Nanobody replacements against methylated-DNA--protein-cysteine methyltransferase

The target was methylated-DNA--protein-cysteine methyltransferase, a DNA repair protein that removes alkyl groups from guanine. The nanobody's site lay mainly along a helix near the target's C-terminus, the loop before it and the tail after it. All structures and binding outcomes here were computed predictions, not measurements.

Target sequence: MIEYFDIDSPLGRIRLAAQNGELTGCYFEDQKYYPELTTLWRHNPDCTVLQEAARQLELYFAGQLQRFDLPLAPKGTAFQQEVWSALSDIESGRLSTYQQIANFLGRPRATRAVGAAVGRNPISVIIPCHRVIGGNGSLTGYAGGLNRKQALLELENALL

Starting nanobody, numbered sequentially along the chain: QVQLVESGGGLVQAGGSLRLSCAASGSISSISSVGWYRQAPGKERELVAAILNLIDKLYYADSVKGRFTISRDNAKNTVYLQMNSLKPEDTAVYYCAALEYYTIRKYWGQGTQVTVSS

Structure prediction before any mutation:
Amino acid sequence: MIEYFDIDSPLGRIRLAAQNGELTGCYFEDQKYYPELTTLWRHNPDCTVLQEAARQLELYFAGQLQRFDLPLAPKGTAFQQEVWSALSDIESGRLSTYQQIANFLGRPRATRAVGAAVGRNPISVIIPCHRVIGGNGSLTGYAGGLNRKQALLELENALL
Amino acid sequence: QVQLVESGGGLVQAGGSLRLSCAASGSISSISSVGWYRQAPGKERELVAAILNLIDKLYYADSVKGRFTISRDNAKNTVYLQMNSLKPEDTAVYYCAALEYYTIRKYWGQGTQVTVSS
């Protein structure tokens, strides 16, 4: 049973999802790869981990939180999980390139595959895929749209 | 191409005020955010204040909160930095910078000197 509820944010509505007390999803409205609701999903505004995620996101958008502390269980392949784990090490206000992530994983020739995995991040903002950019300084892409990617980086002073 | 021209710097006694202006021209529709930076002698350039258009928020460095106010006049394509209660530590060259959409690259002005005497 996947539990969910929605919150508002300065960048639009966000759907939060959890399973077994761990956060599994954070999705902007209209983003790429938005999950389809199935009968396995239940709206639960009383879900404790989702309430805590919402509280931390509110602080984050207010500029009062730089590091999330939440139990995460993103669903994906082993390779995707490696990539998403590496993303979680990028601090607020810092950037990495797709090549730097590929090098860190010991896969220097896999930059395109890294980019694909970054784009499939199911826990937007909290797993900071927005902090990965092209080697030429281009923001390149973001499942939530480049306007949101740039806004997140501006909030974090990463573009400054 | 975007051009930024700063003005309003000068010499002022501690406790005084100055207002800096940054006039933008050229392809200004490509600008997502505008900010003021400063660089004191022997120090790194630091962000002082910014208008974050995409999230509709203002940023201020802790060292200037409550004393400086950033604002803009869209009709004049100009961003202002009102600097009150100035301290000798505020002495620096102040630069206006504009961030273009979808890249980390910025346009910079040539800077304006602010000197605060005790």

At the outset, the binder's CDR1 and CDR2 met the helix around target Gln150, Ala151 and Glu154. CDR3 ran along the target loop from Asn136 to Leu139 and reached the tail at Leu159 and Leu160.

Step 1. The replacements Asn53Pro and Lys57Arg were made in CDR2, where Asn53 had only grazed target Glu154, and Lys57 target Phe61 and Ala62. The pair appeared to leave predicted affinity higher than at the start, and both were kept. Arg57 hydrogen-bonded to the backbone of target Phe61, while Pro53 stayed peripheral. Either the new bond or a stiffer loop could have helped.

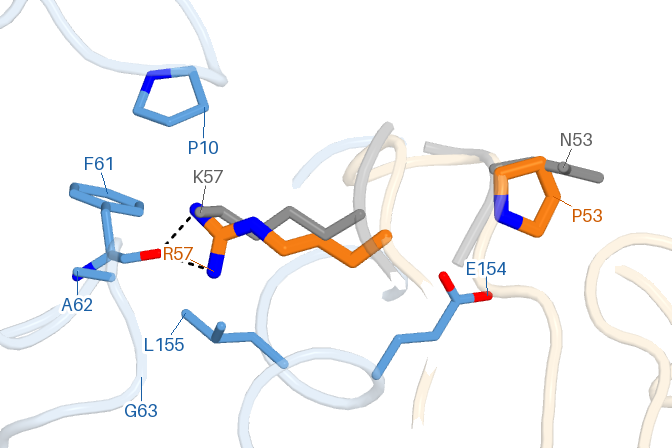
Asn53Pro and Lys57Arg near target Phe61, Ala62 and Glu154, with old side chains gray, new ones orange and target residues blue. Each close-up shows one of several predicted models, with close polar atoms joined by dashes; only those that persist from model to model count as bonds in the text.

Step 2. Ser32Pro and Arg57Ile changed two hydrogen-bonding residues, one paired with target Gln150 and the other with the backbone of target Phe61. They left the modelled hold far looser than in the best design so far and were dropped. The variant could not be placed reliably on the target. Neither new side chain can donate a hydrogen bond, and proline may also have distorted CDR1.

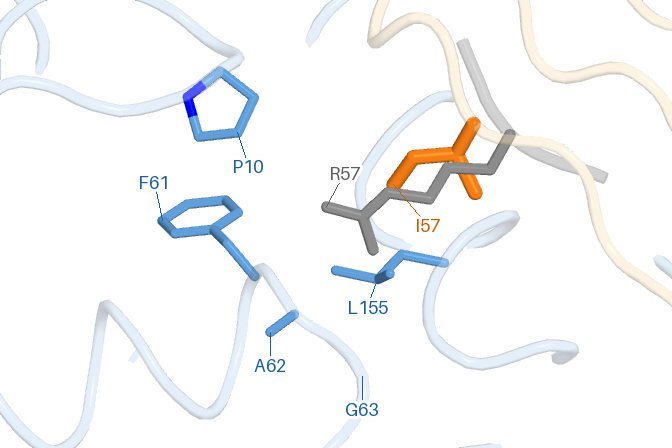
Arg57Ile beside target Phe61, Ala62 and Leu155.

Step 3. Leu54Asn and Ile55Leu came next. Leu54 had rested on target Gln150 and Ala151, and Ile55 on target Ala151 and Leu155. This binder was predicted to underperform the best design so far and was set aside. Asn54 gained hydrogen bonds to target Glu154, and Leu55 added target Leu11, so the contacts did not explain the decline. The cost of burying a polar amide was one possibility.

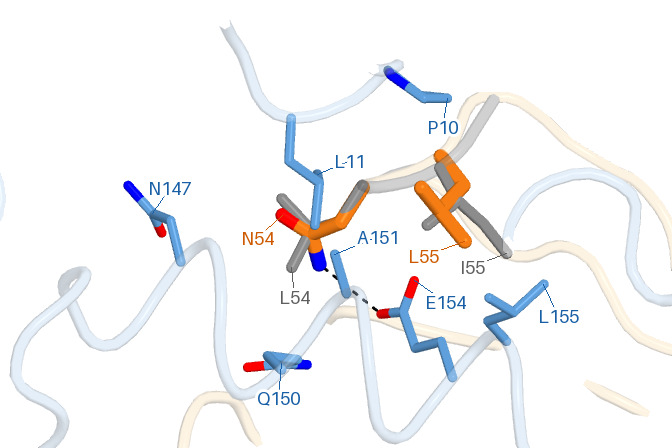
Leu54Asn and Ile55Leu among target Leu11, Ala151, Glu154 and Leu155.

Step 4. Pro53Arg and Tyr101Asn altered residues that only brushed target Glu154 and Gln150, respectively. The computed verdict was inconsequential, and the best design so far stood. Both new residues remained at the margin, which probably explained the tolerance. Elsewhere, a backbone hydrogen bond from binder Leu54 to target Glu154 appeared, while binder Thr103 lost its bond to target Gly137.

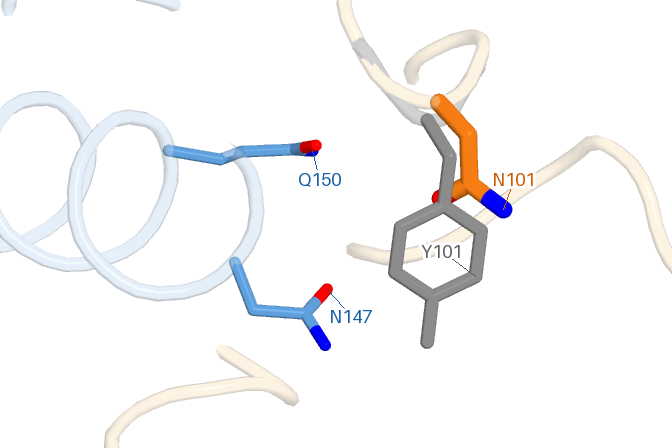
Tyr101Asn near target Asn147 and Gln150.

Step 5. Leu52His was paired with Ile55Lys. Leu52 had lain against target Glu154 and Leu160, and Ile55 against target Ala151 and Leu155. Predicted affinity came out far lower than for the best design so far, and neither was kept. No dependable binding geometry emerged. A charge beside the nonpolar helix residues was a plausible cause, although the histidine could have contributed.

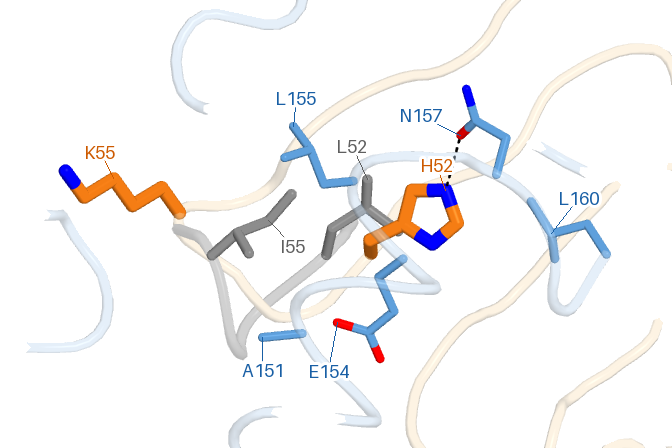
Leu52His and Ile55Lys with target Ala151, Glu154, Leu155 and Leu160.

Step 6. Ser33Lys, Ile55Lys and Ile104Asn spanned all three CDRs. Ser33 had hydrogen-bonded to target Glu154, and Ile55 had touched target Ala151 and Leu155. Ile104 had covered target Ile133 and Gly137, pairing backbones with the latter. The trio left the predicted hold far looser than in the best design so far and was discarded. There was no trustworthy complex to inspect, but making two hydrophobic contacts polar probably hurt.

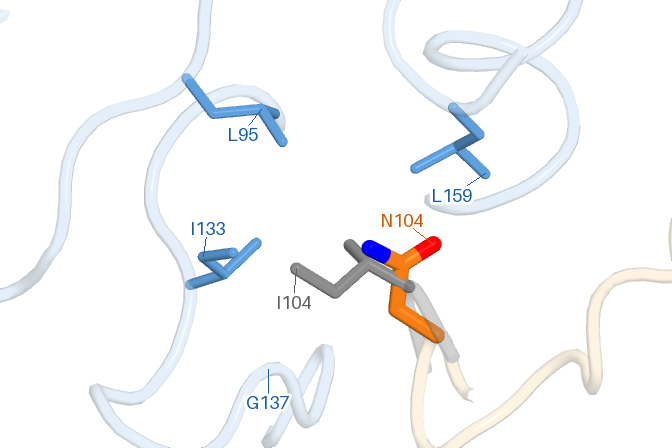
Ile104Asn, laid onto the earlier design's pose, near target Leu95, Ile133, Gly137 and Leu159.

Step 7. Pro53Ser and Leu54Ile changed CDR2 neighbors, the first skimming target Glu154 and the second contacting target Gln150 and Ala151. The resulting binder outperformed the best design so far in predicted binding and took its place. Ile54 extended its contacts to target Asn147 and Glu154, and the backbones of binder Ile54 and Ile55 both bonded to that glutamate. Ser53 stayed marginal. The loop seemed better seated on the helix, though either replacement could have been responsible.

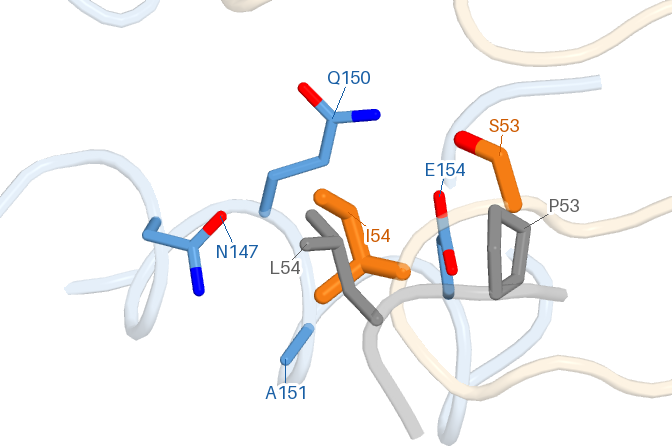
Pro53Ser and Leu54Ile facing target Asn147, Gln150, Ala151 and Glu154.

Step 8. Ile104Leu and Arg105Asn were made in CDR3. Ile104 had contacted target Ile133 and paired backbones with target Gly137, while Arg105 had bonded to the backbone of target Asn136. Against the best design so far, the computed verdict was strongly detrimental, and both were dropped. Leu104 touched target Leu139 instead, Asn105 found no lasting partner, and the two CDR2 backbone bonds to target Glu154 disappeared. Losing the grip on the loop may have shifted the whole binder.

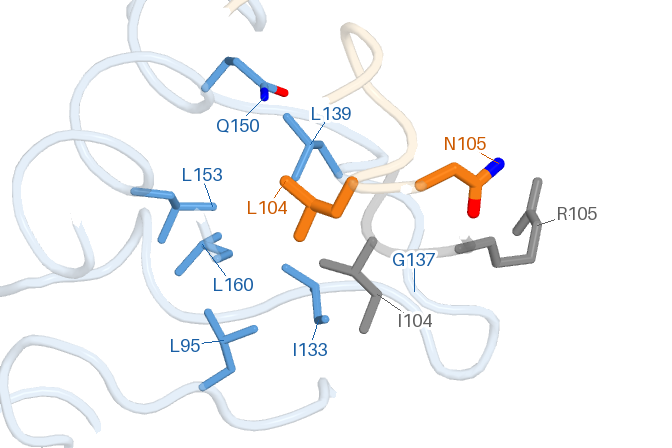
Ile104Leu and Arg105Asn around target Ile133, Gly137 and Leu139.

Step 9. Lys106Arg alone replaced a lysine that had leaned on target Leu160. It seemed to leave predicted affinity lower than in the best design so far, so lysine stayed. Arg106 hydrogen-bonded to the backbones of target Leu159 and Leu160 but gave up the packing. Bonds to a presumably mobile chain end may have been worth less than the nonpolar contact.

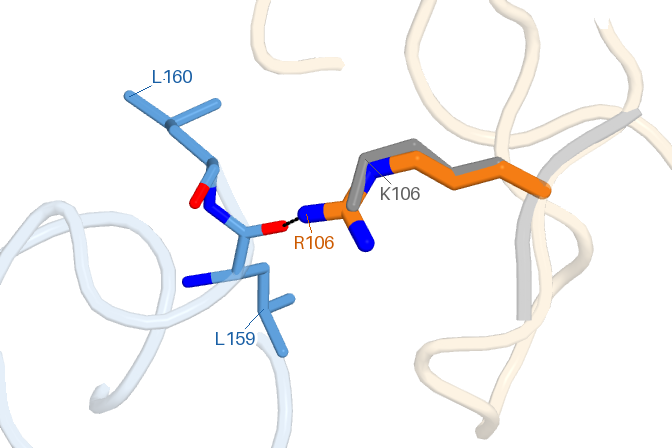
Lys106Arg beside target Leu159 and Leu160.

Step 10. Ile55Trp, Tyr102Ser and Thr103Ile came together. Ile55 had touched target Ala151 and Glu154, and Thr103 had bonded to the backbone of target Gly137. Tyr102 had paired backbones with target Leu139 and lain across target Leu146, Asn147 and Gln150. The modelled hold became far looser than in the best design so far, and none was retained. Trp55 spread onto target Pro10, Leu11, Phe61 and Leu155, and Ile103 rested on target Gly137, but Ser102 made no stable contact. Losing the tyrosine likely outweighed anything the tryptophan added.

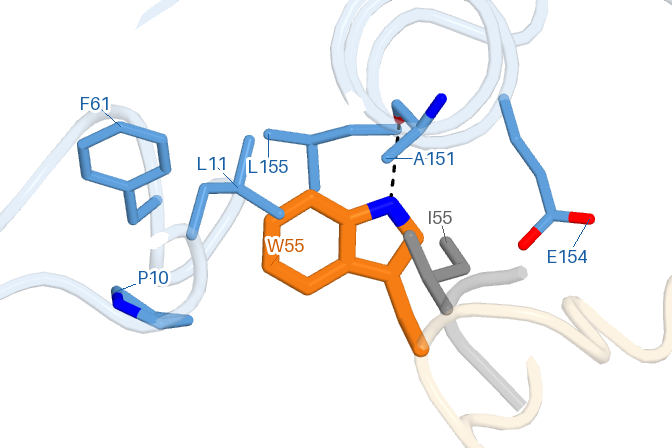
Ile55Trp among target Pro10, Leu11, Phe61, Ala151 and Leu155.

Step 11. Ile54Leu and Arg57Lys restored two starting residues, alongside Leu99Val. Ile54 had sat on the target helix, Arg57 had grazed target Phe61 and Leu155, and Leu99 had met target Leu159 and Leu160. This binder fell short of the best design so far in predicted binding and was not kept. Leu54 retained the same partners and Lys57 remained marginal. Val99 lost target Leu159, and binder Tyr102 stopped packing against target Gln150. Thinner packing may have mattered, but no single replacement could be blamed.

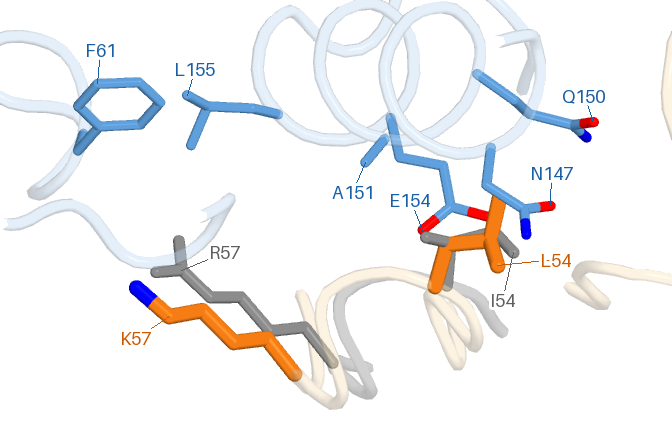
Ile54Leu and Arg57Lys near target Phe61, Gln150, Ala151 and Glu154.

Step 12. Leu52Tyr enlarged a residue whose only partner at that point was target Glu154. The predicted verdict was beneficial, making this the best design so far. Tyr52 kept that contact, reached target Asn157 and Leu160, and hydrogen-bonded to the asparagine. As a lone replacement it earned the credit, probably because a ring tipped with a hydroxyl suited the partly polar junction of helix and tail.

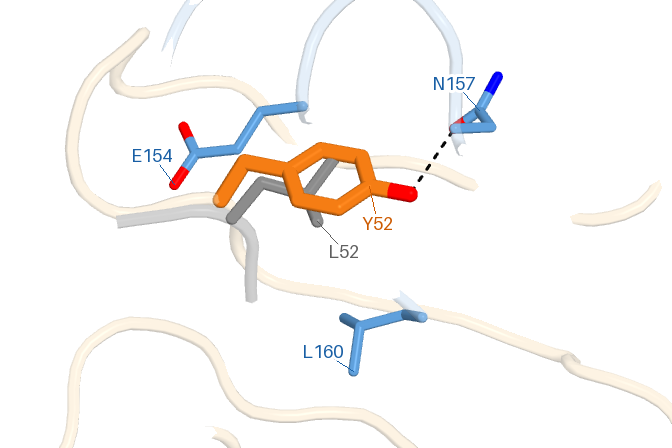
Leu52Tyr with target Glu154, Asn157 and Leu160.

Step 13. Ser53Pro, Leu99Val and Tyr101Pro followed. Ser53 and Tyr101 had made only glancing contact with the target helix, while Leu99 had touched target Leu159. Together they appeared to raise predicted affinity above the best design so far, and all were carried forward. Val99 met both target Leu159 and Leu160, and the prolines stayed peripheral. Binder Ile31 gained a backbone bond to target Gln150 as Ser32 and Ser33 lost their hydrogen bonds. The prolines may have steadied the loops, although their effect was not isolated.

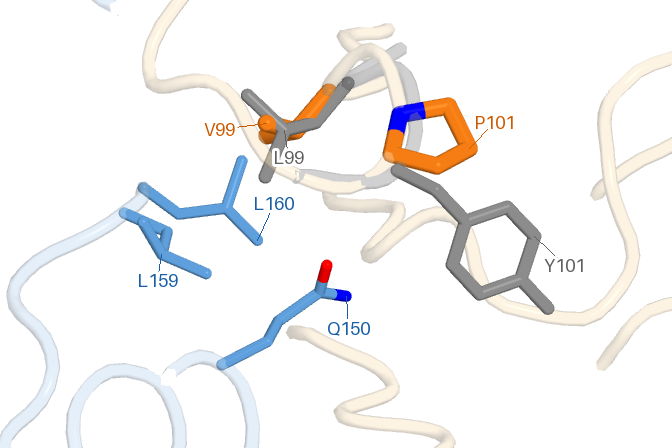
Leu99Val and Tyr101Pro near target Gln150, Leu159 and Leu160.

Step 14. Gly35Phe put a ring where glycine had scarcely reached target Leu160. It left the computed hold far looser than in the best design so far and was rejected. Phe35 only brushed target Leu159, while binder Ser33 and Tyr37 both lost target Leu160. The ring probably filled space that the target's last residue had used.

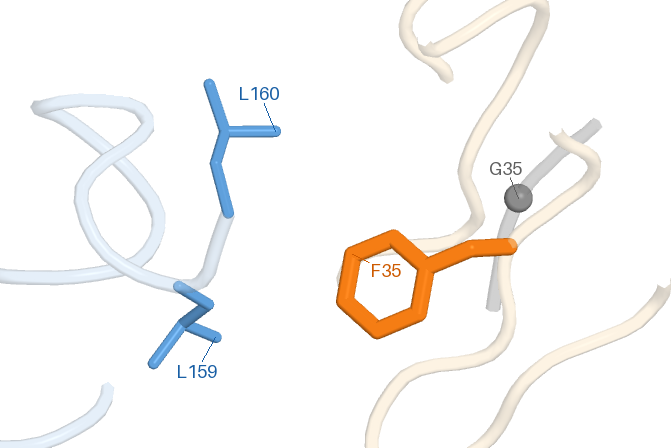
Gly35Phe next to target Leu159 and Leu160.

Step 15. Tyr52Ala, Ile54His and Thr103His were combined. Tyr52 had spanned target Glu154, Asn157 and Leu160, Ile54 had covered the helix, and Thr103 had touched target Ser138. This binder was predicted to underperform the best design so far and was dropped. His54 added a hydrogen bond to target Glu154, and His103 bonded to the backbones of target Asn136 and Gly137. Ala52 kept only target Glu154, and the new bonds apparently could not offset the missing ring.

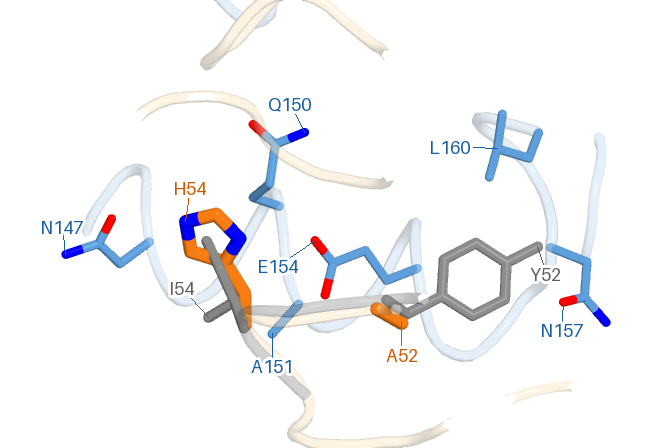
Tyr52Ala and Ile54His with target Gln150, Glu154, Asn157 and Leu160.

Step 16. Ser33Trp and Ile55Gln changed a serine lying against target Leu160 and an isoleucine set among target Leu11, Ala151, Glu154 and Leu155. The modelled verdict was strongly detrimental, and the best design so far stood. The variant's placement was too uncertain to read contacts from. Crowding at the tail and a polar amide in a mostly hydrophobic patch were both plausible causes.

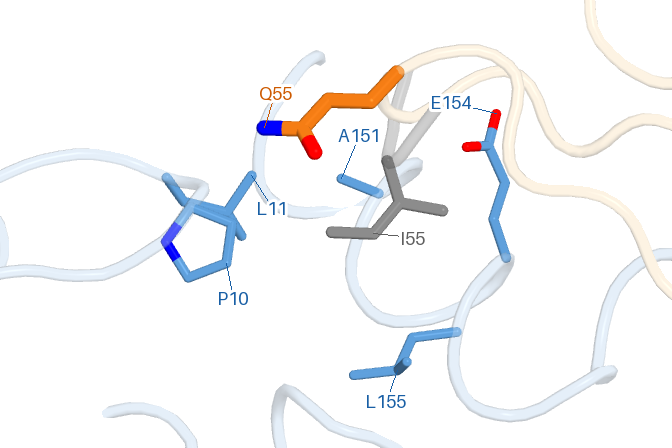
Ile55Gln, overlaid on the earlier design's pose, near target Leu11, Ala151, Glu154 and Leu155.

The overall best design came from step 13 and carried Leu52Tyr, Asn53Pro, Leu54Ile, Lys57Arg, Leu99Val and Tyr101Pro. It was predicted to bind far better than the start, with a confidently modelled interface.

Final sequence: QVQLVESGGGLVQAGGSLRLSCAASGSISSISSVGWYRQAPGKERELVAAIYPIIDRLYYADSVKGRFTISRDNAKNTVYLQMNSLKPEDTAVYYCAAVEPYTIRKYWGQGTQVTVSS

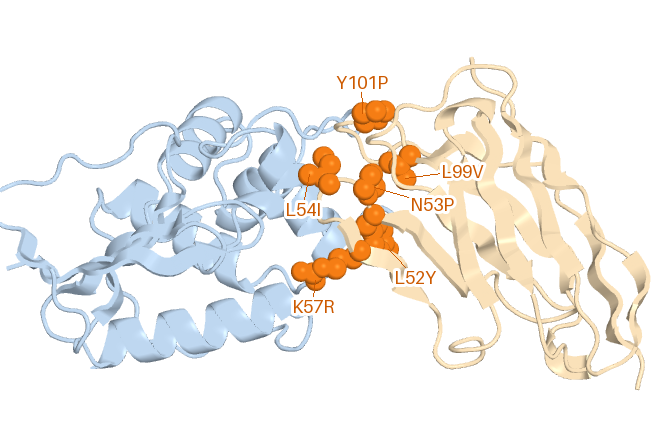
The whole final complex, with the target pale blue, the binder pale orange and side chains that differ from the start as orange spheres.

On the target helix, the predictions favored isoleucines at binder positions 54 and 55, packed around target Ala151 with their backbones bonded to target Glu154. Binder Tyr52, reaching target Asn157 and Leu160, was the clearest individual gain. Along the target loop, they favored keeping the binder's aromatic Tyr102, branched Ile104 and hydrogen-bonding Arg105, although these were only changed in combinations. The target's tail suited glycine at binder position 35, an aliphatic residue at 99 and lysine at 106, while peripheral positions 53 and 101 accepted varied side chains, including proline.

The predictions disfavored bulk at binder position 35 and possibly 33, and every combination that put a polar or charged residue at 54, 55 or 104. Extra hydrogen bonds repeatedly failed to improve predicted binding when they came at the expense of well-fitted hydrophobic contacts.